User: The target is a DUF1007 family protein from a Spirochaetales bacterium.

Target sequence: MLAFLLLAFVAQVAWAHPHIWISSKAEVVVKHGTVEGFWATWTFDEMFSTVVTAFPHGADGRFSPQTIHAIRTQDFDNLGNYHYFCWVYWNGARLFPTSVSHFETWLVAGGSKAVYRFFVPIHRRIHPGDELTLAMYDDSYYTQILWAKHQPLTGADGAVVRFRPNPGRAYYGGFVIPVEAHLIWEKAP

Starting minibinder: MIPDDDMADILKALMKKAAKRGLGPLTNQEFKKLKESEEFQDMTLEDVDNMSDEALAELFARIRR

Modelled complex:
């Protein structure tokens, strides 16, 4: 199947529907006073999801391990060139994840929507006052990513969490402002 | 519905006009609301060019609610 389906397919549909749409969630993993990383979960719109539903799957919306590997290598791994649309800052300094792990995918909503889930490593020991900032966006605006309405961020034990627009990081010609999740640990957990 | 090649030109024109009036930029959620608004779906480049400052400000105020 096409190795570049994600990017190529959206171009072919552009005049009937806008770009790819993702509802995103993050689950932050804190263990032994360390931010290990976060799980990103992307739920795609039904139009783009047809790219994923074209792969063989069971009636329960599950793929074989071989099919998950094919989806990963053909559609997902190329996103490494864009840091998987993950904008990660530790105390204001940008981190550049070199890889992500545990890629999983399945279908939900009666098989009409595809979900991707993957782990983004951070590995930072928490000291009082430390801040993690997360945003998910494609700065070309070809893929639109919004925080999910329900529980967009979980697992941030010990942090005060705030969602804030950041005009200083406007993208897409300066027209669009990302909404960032800011996690601040006032005490070491 | 706006064809995609016209949509990008219309968005750029609208956002440039809004920026000159101190109304932009928008958050990604607000930008989605703009693209999905009834006003935008039928908008042409001529509509953007002719849009009054009051109409533009009202549109952006609705989106930001």
């Amino acid at each position: 199947m096409l190795a570049f389906l994600l990017l190529a397919f959206v171009a072919q549909v552009a005049w009937a529907h806008p770009h790819i749409w993702i509802s995103s969630k993050a689950e932050v993993v804190v263990k032994h006073g360390t931010v290990e990383g976060f799980w990103a979960t992307w739920t795609f719109d039904e139009m783009f999801s047809t790219v994923v539903t074209a792969f063989p799957h069971g009636a329960d919306g599950r793929f074989s391990p071989q099919t998950i590997h094919a989806i990963r290598t053909q559609d997902f791994d190329n996103l490494g060139n864009y840091h998987y649309f993950c904008w990660v800052y530790w105390n204001g300094a940008r981190l550049f994840p070199t890889s992500v792990s545990h890629f999983e995918t399945w279908l939900v909503a009666g098989g009409s929507k595809a979900v991707y889930r993957f782990f983004v490593p951070i590995h930072r020991r928490i000291h009082p006052g430390d801040e993690l900032t997360l945003a998910m966006y494609d700065d070309s605006y070809y893929t639109q990513i919004l925080w999910a309405k329900h529980q967009p961020l979980t697992g941030a034990d010990g942090a005060v969490v705030r969602f804030r627009p950041n005009p200083g990081r406007a993208y897409y010609g300066g027209f669009v402002i990302p909404v960032e999740a800011h996690l601040i640990w006032e005490k070491a957990p | 519905m706006i064809p995609d090649d016209d949509m990008a030109d219309i968005l750029k024109a609208l956002m440039k006009k809004a920026a000159k009036r101190g109304l932009g930029p928008l958050t990604n959620q607000e930008f989605k609301k703009l693209k999905e608004s009834e006003e935008f779906q039928d908008m042409t480049l001529e509509d953007v060019d002719n849009m009054s400052d009051e109409a533009l400000a009202e549109l952006f105020a609705r989106i930001r609610r």

Advisor: All structures and binding effects here are computed predictions, and none has been measured.

User: What does D4E/K32R do to the binder?

Advisor: Predicted binding is unchanged, so the start remains the template. The start cannot be placed reliably on the target; in this variant, E4 grazes target A16 and R32 lies against target W21 and L146.

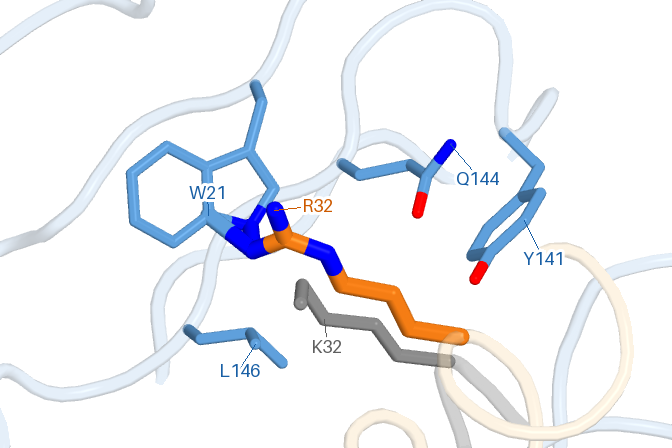
K32R near target W21 and L146, with the old side chain gray, the new one orange and target residues blue. Each close-up shows one of several predicted models, with close polar atoms joined by dashes; the text counts only contacts that most of the models share.

User: And N28R?

Advisor: It is a predicted loss. Neither version docks convincingly, so contacts cannot explain it.

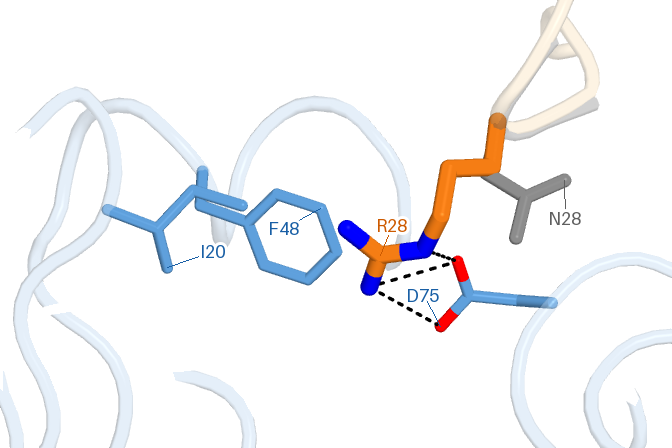
N28R near target I20, F48 and D75, with the old binder laid onto the new pose.

User: What about F31M/K35H?

Advisor: This is a large predicted gain and becomes the template. The binder now has a defined position, with its second helix setting M31 against target Y141 and V176, and H35 against target W21. Flexible methionine may fit better than rigid phenylalanine, and histidine offers a ring to the tryptophan, but their contributions cannot be separated.

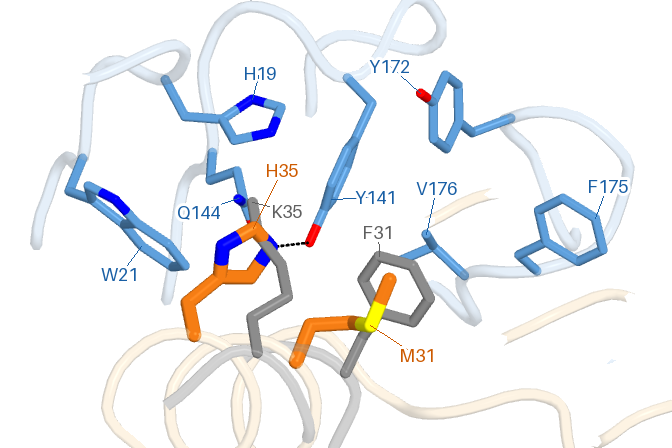
F31M/K35H near target W21, Y141 and V176.

User: How does K32Q/H35L fare?

Advisor: By the model, it is far less likely to bind. In the template, binder K32 touches target W21 and L146, and H35 also touches W21. With both replaced, the binder has no reliable placement, and either mutation could be responsible.

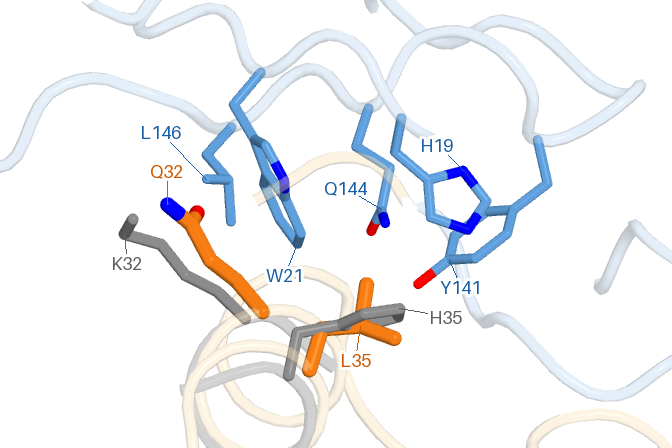
K32Q/H35L near target W21 and L146, with the variant laid onto the template's pose.

User: What happens with N28Q?

Advisor: It gives a predicted gain and is carried forward. At the start of the binder's second helix, N28 hydrogen-bonds to target Y171 and the I145 backbone. Q28 keeps those bonds, reaches the backbones of target M136 and V179, and pairs its own backbone with target I177. The extra methylene probably brings the amide within reach of these partners.

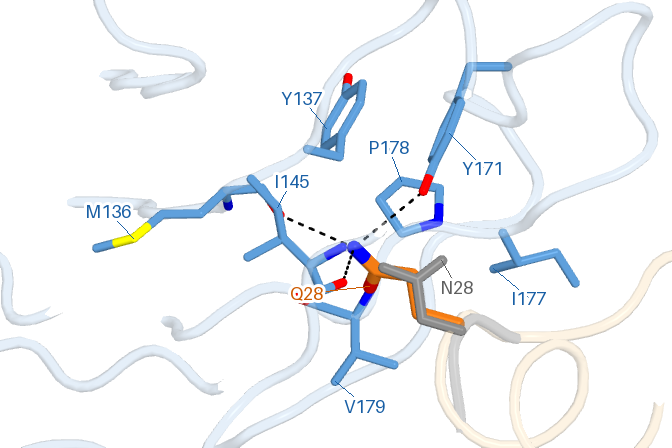
N28Q among target M136, I145, Y171, I177 and V179.

User: And K32Q alone?

Advisor: The model makes it more likely to bind, and it joins the template. Binder Q32 keeps lysine's contact with target L146 and hydrogen-bonds to target W21, which lysine only touched. Binder H35 also gains a hydrogen bond to target Y141. This points to H35L as the cause of the earlier loss, although that template lacked Q28.

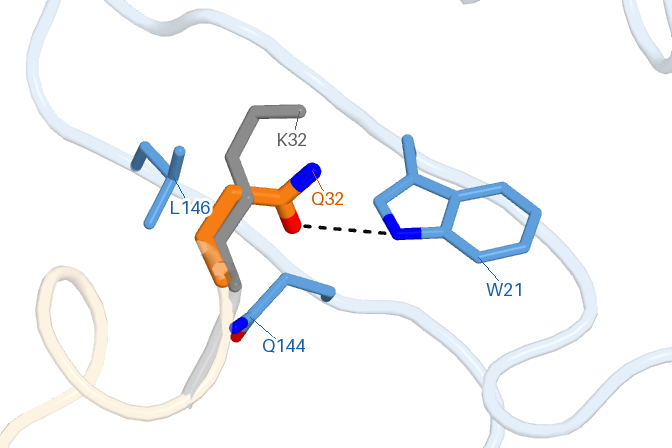
K32Q beside target W21 and L146.

User: What does M7P/M15L do in the first helix?

Advisor: Predicted binding holds level, and the template stays. Binder M7 has no stable contact and P7 only brushes target H17, while L15 meets target F175 as methionine did.

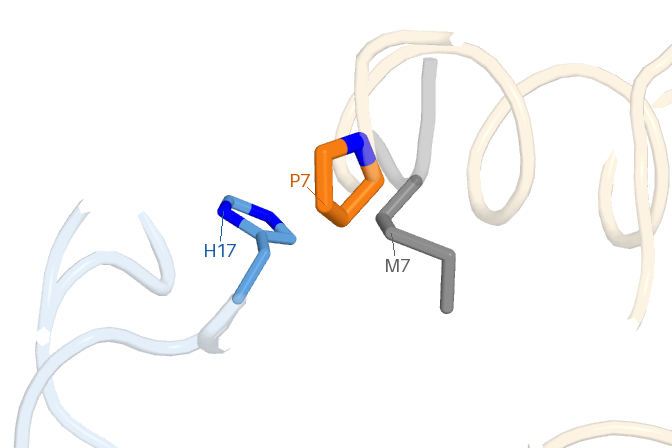
M7P beside target H17.

User: And M7P/K12M?

Advisor: There is no predicted change, so neither is kept. Binder P7 touches target W15, and M12 takes over lysine's contacts with target Y172 and F175.

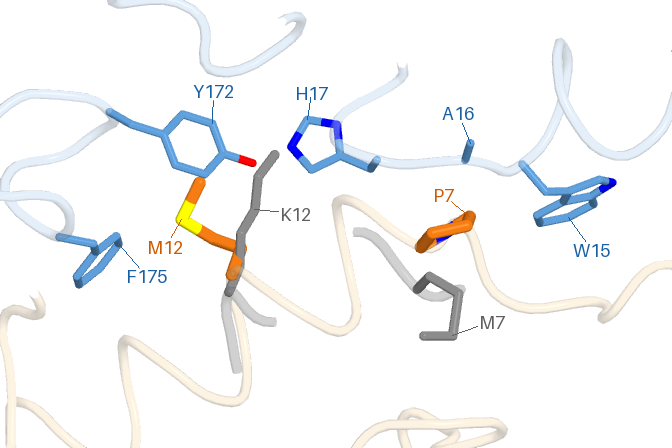
M7P/K12M near target W15, Y172 and F175.

User: What about K12M/M15L?

Advisor: The pair brings a predicted gain and becomes the template. Both binder positions keep their contacts, while M12 adds target W15 and L15 adds target Y172. Binder L11 also reaches Y172, and M7 meets target H17. Nonpolar side chains plausibly cover this aromatic patch better. Each was neutral alongside M7P, so they may need each other, or proline may have masked a benefit.

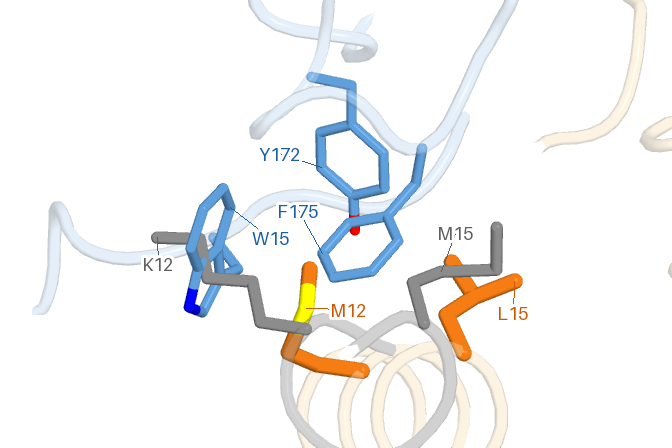
K12M/M15L against target W15, Y172 and F175.

User: How does Q28M/Q32R compare?

Advisor: It is less likely to bind, by the model. Binder M28 touches target W21, Y141, Q144 and L146 but makes none of glutamine's hydrogen bonds. R32 stays against target W21 without bonding to it. Nonpolar contact apparently cannot replace these bonds.

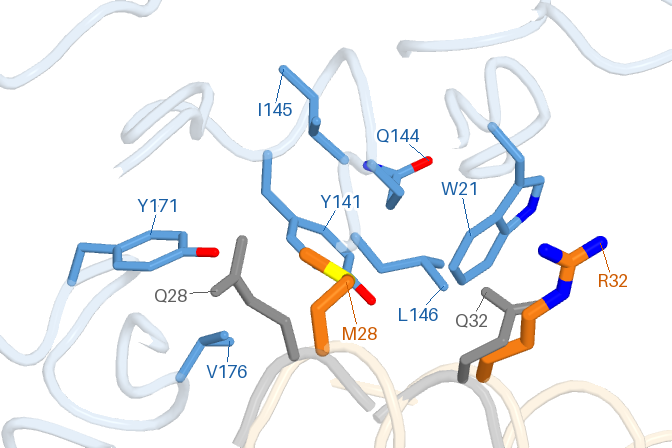
Q28M/Q32R near target W21, Y141, Q144 and L146.

User: And Q28T/M31W?

Advisor: The predicted loss is large, and the binder no longer docks reliably. Threonine is probably too short for Q28's hydrogen bonds, and tryptophan may crowd M31's place by target Y141 and V176.

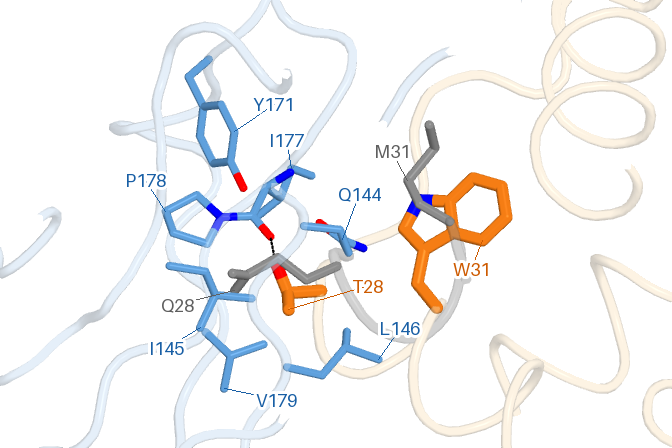
Q28T/M31W near target I145, Y171, I177 and V179.

User: What comes of P25E/Q28I?

Advisor: A large predicted loss, with no dependable placement. Binder P25, in the loop, had rested against target F175 and I177. Glutamate puts a charge by those nonpolar groups, and isoleucine's side chain cannot hydrogen-bond as Q28's does. Either could be costly.

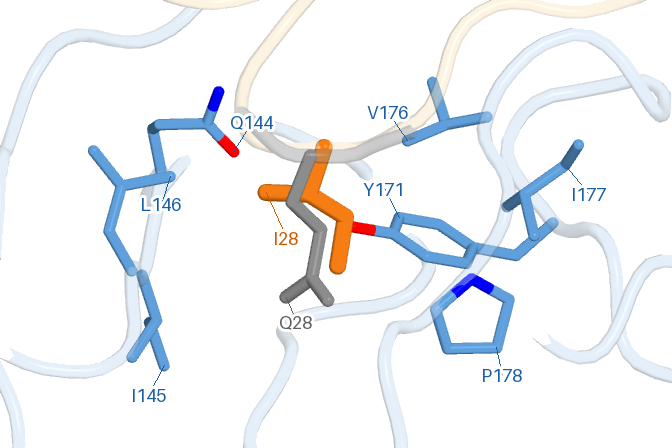
Q28I near target I145, Y171 and I177, with the variant laid onto the template's pose.

User: What about D4E/Q28H?

Advisor: The model finds it much less likely to bind. Binder H28 bonds to target Q144, I145 and Y171 but loses the backbone links to target M136, I177 and V179. E4 touches target H17 without aspartate's hydrogen bond. A rigid ring seems a poor substitute for the amide, though D4E may contribute.

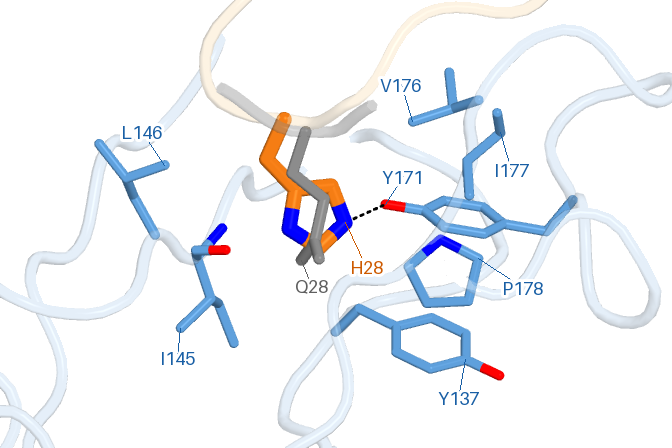
Q28H near target Y137, I145, Y171 and I177.

User: And P25A/L26K?

Advisor: Predicted binding drops sharply. Binder A25 still touches target F175 and I177, and K26 keeps the backbone pairing with them. The first helix loses contacts with target W15, A16 and Y172, so the altered loop may position it less well.

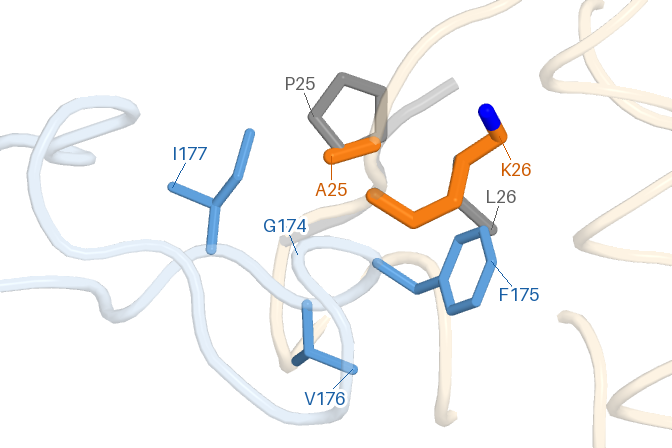
P25A/L26K beside target F175 and I177.

User: What does L26W do?

Advisor: It gives a predicted loss. Binder W26 preserves the backbone pairing and adds contact with target F175, so the contacts do not explain the result.

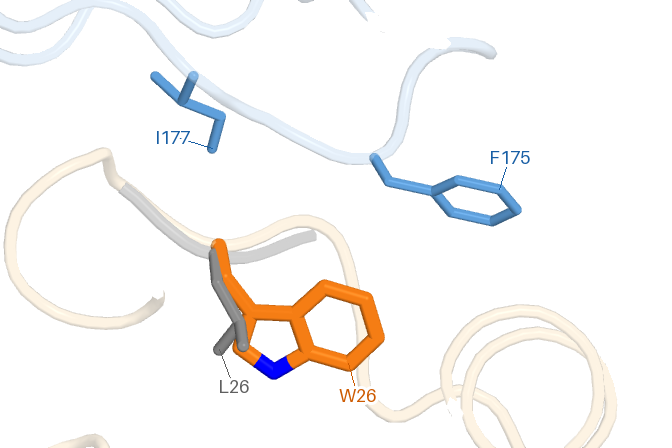
L26W beside target F175 and I177.

User: How about L15I/M31Y?

Advisor: This variant is far less likely to bind, by the model. Binder Y31 bonds to the target F175 backbone but leaves target Y141. I15 loses target Y172, and binder L11 loses both tyrosines. The bulky ring or the branched isoleucine may disturb the fit.

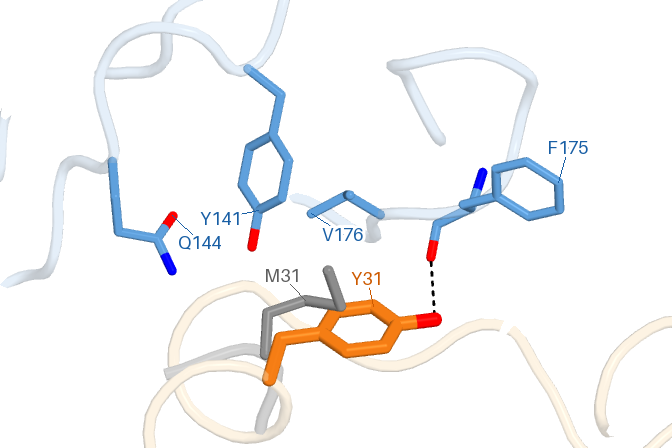
M31Y near target Y141, F175 and V176.

User: And Q32V?

Advisor: It causes a large predicted loss. Binder V32 touches target W21 and L146 but cannot hydrogen-bond to W21, and binder H35 loses its bond to target Y141. That suggests the amide matters beyond filling space.

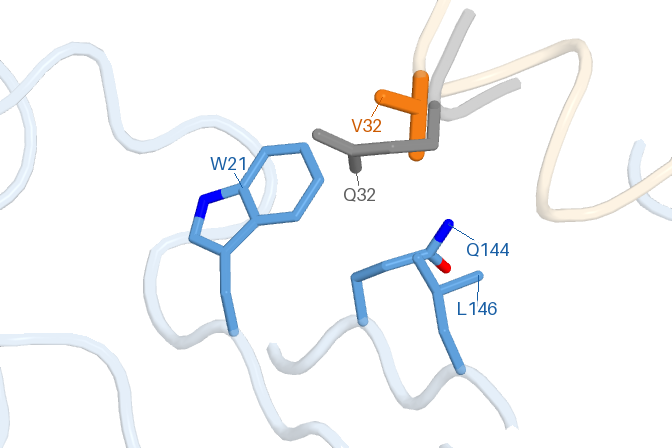
Q32V beside target W21 and L146.

User: Which design is best overall?

Advisor: The template carrying K12M/M15L/N28Q/F31M/K32Q/K35H has a confidently modelled interface and is far more likely to bind than the start, by the model.

Its sequence: MIPDDDMADILMALLKKAAKRGLGPLTQQEMQKLHESEEFQDMTLEDVDNMSDEALAELFARIRR

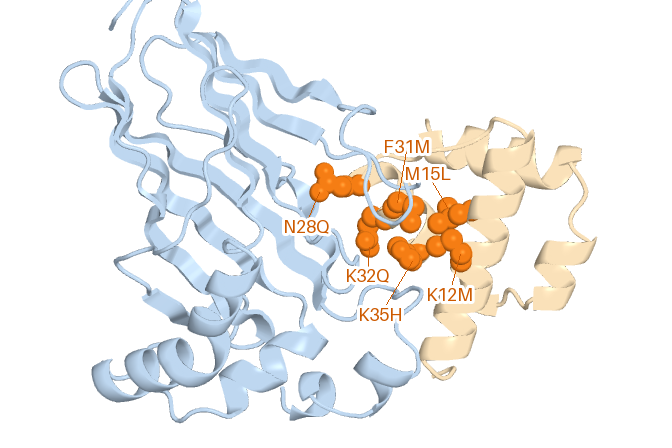
The final complex, with the target pale blue, the binder pale orange and side chains that differ from the start as orange spheres.

User: What does this target want from a binder?

Advisor: The predictions favor glutamine at binder position 28, bonding to the backbones of target M136, I145 and V179, and another at 32, bonding to target W21. Single mutations support both. Evidence from pairs favors methionine at 31 against target Y141 and V176, histidine at 35 bonding to Y141, and nonpolar M12 and L15 over target Y172 and F175. The binder loop fares best with P25 and L26, its backbone paired with target F175 and I177.

The predictions argue against valine at 32 and tryptophan at 26. They also disfavor replacing Q28 or putting an aromatic ring at 31, though those changes come with second mutations. Extra contact is no reliable benefit here, especially when it costs hydrogen bonds.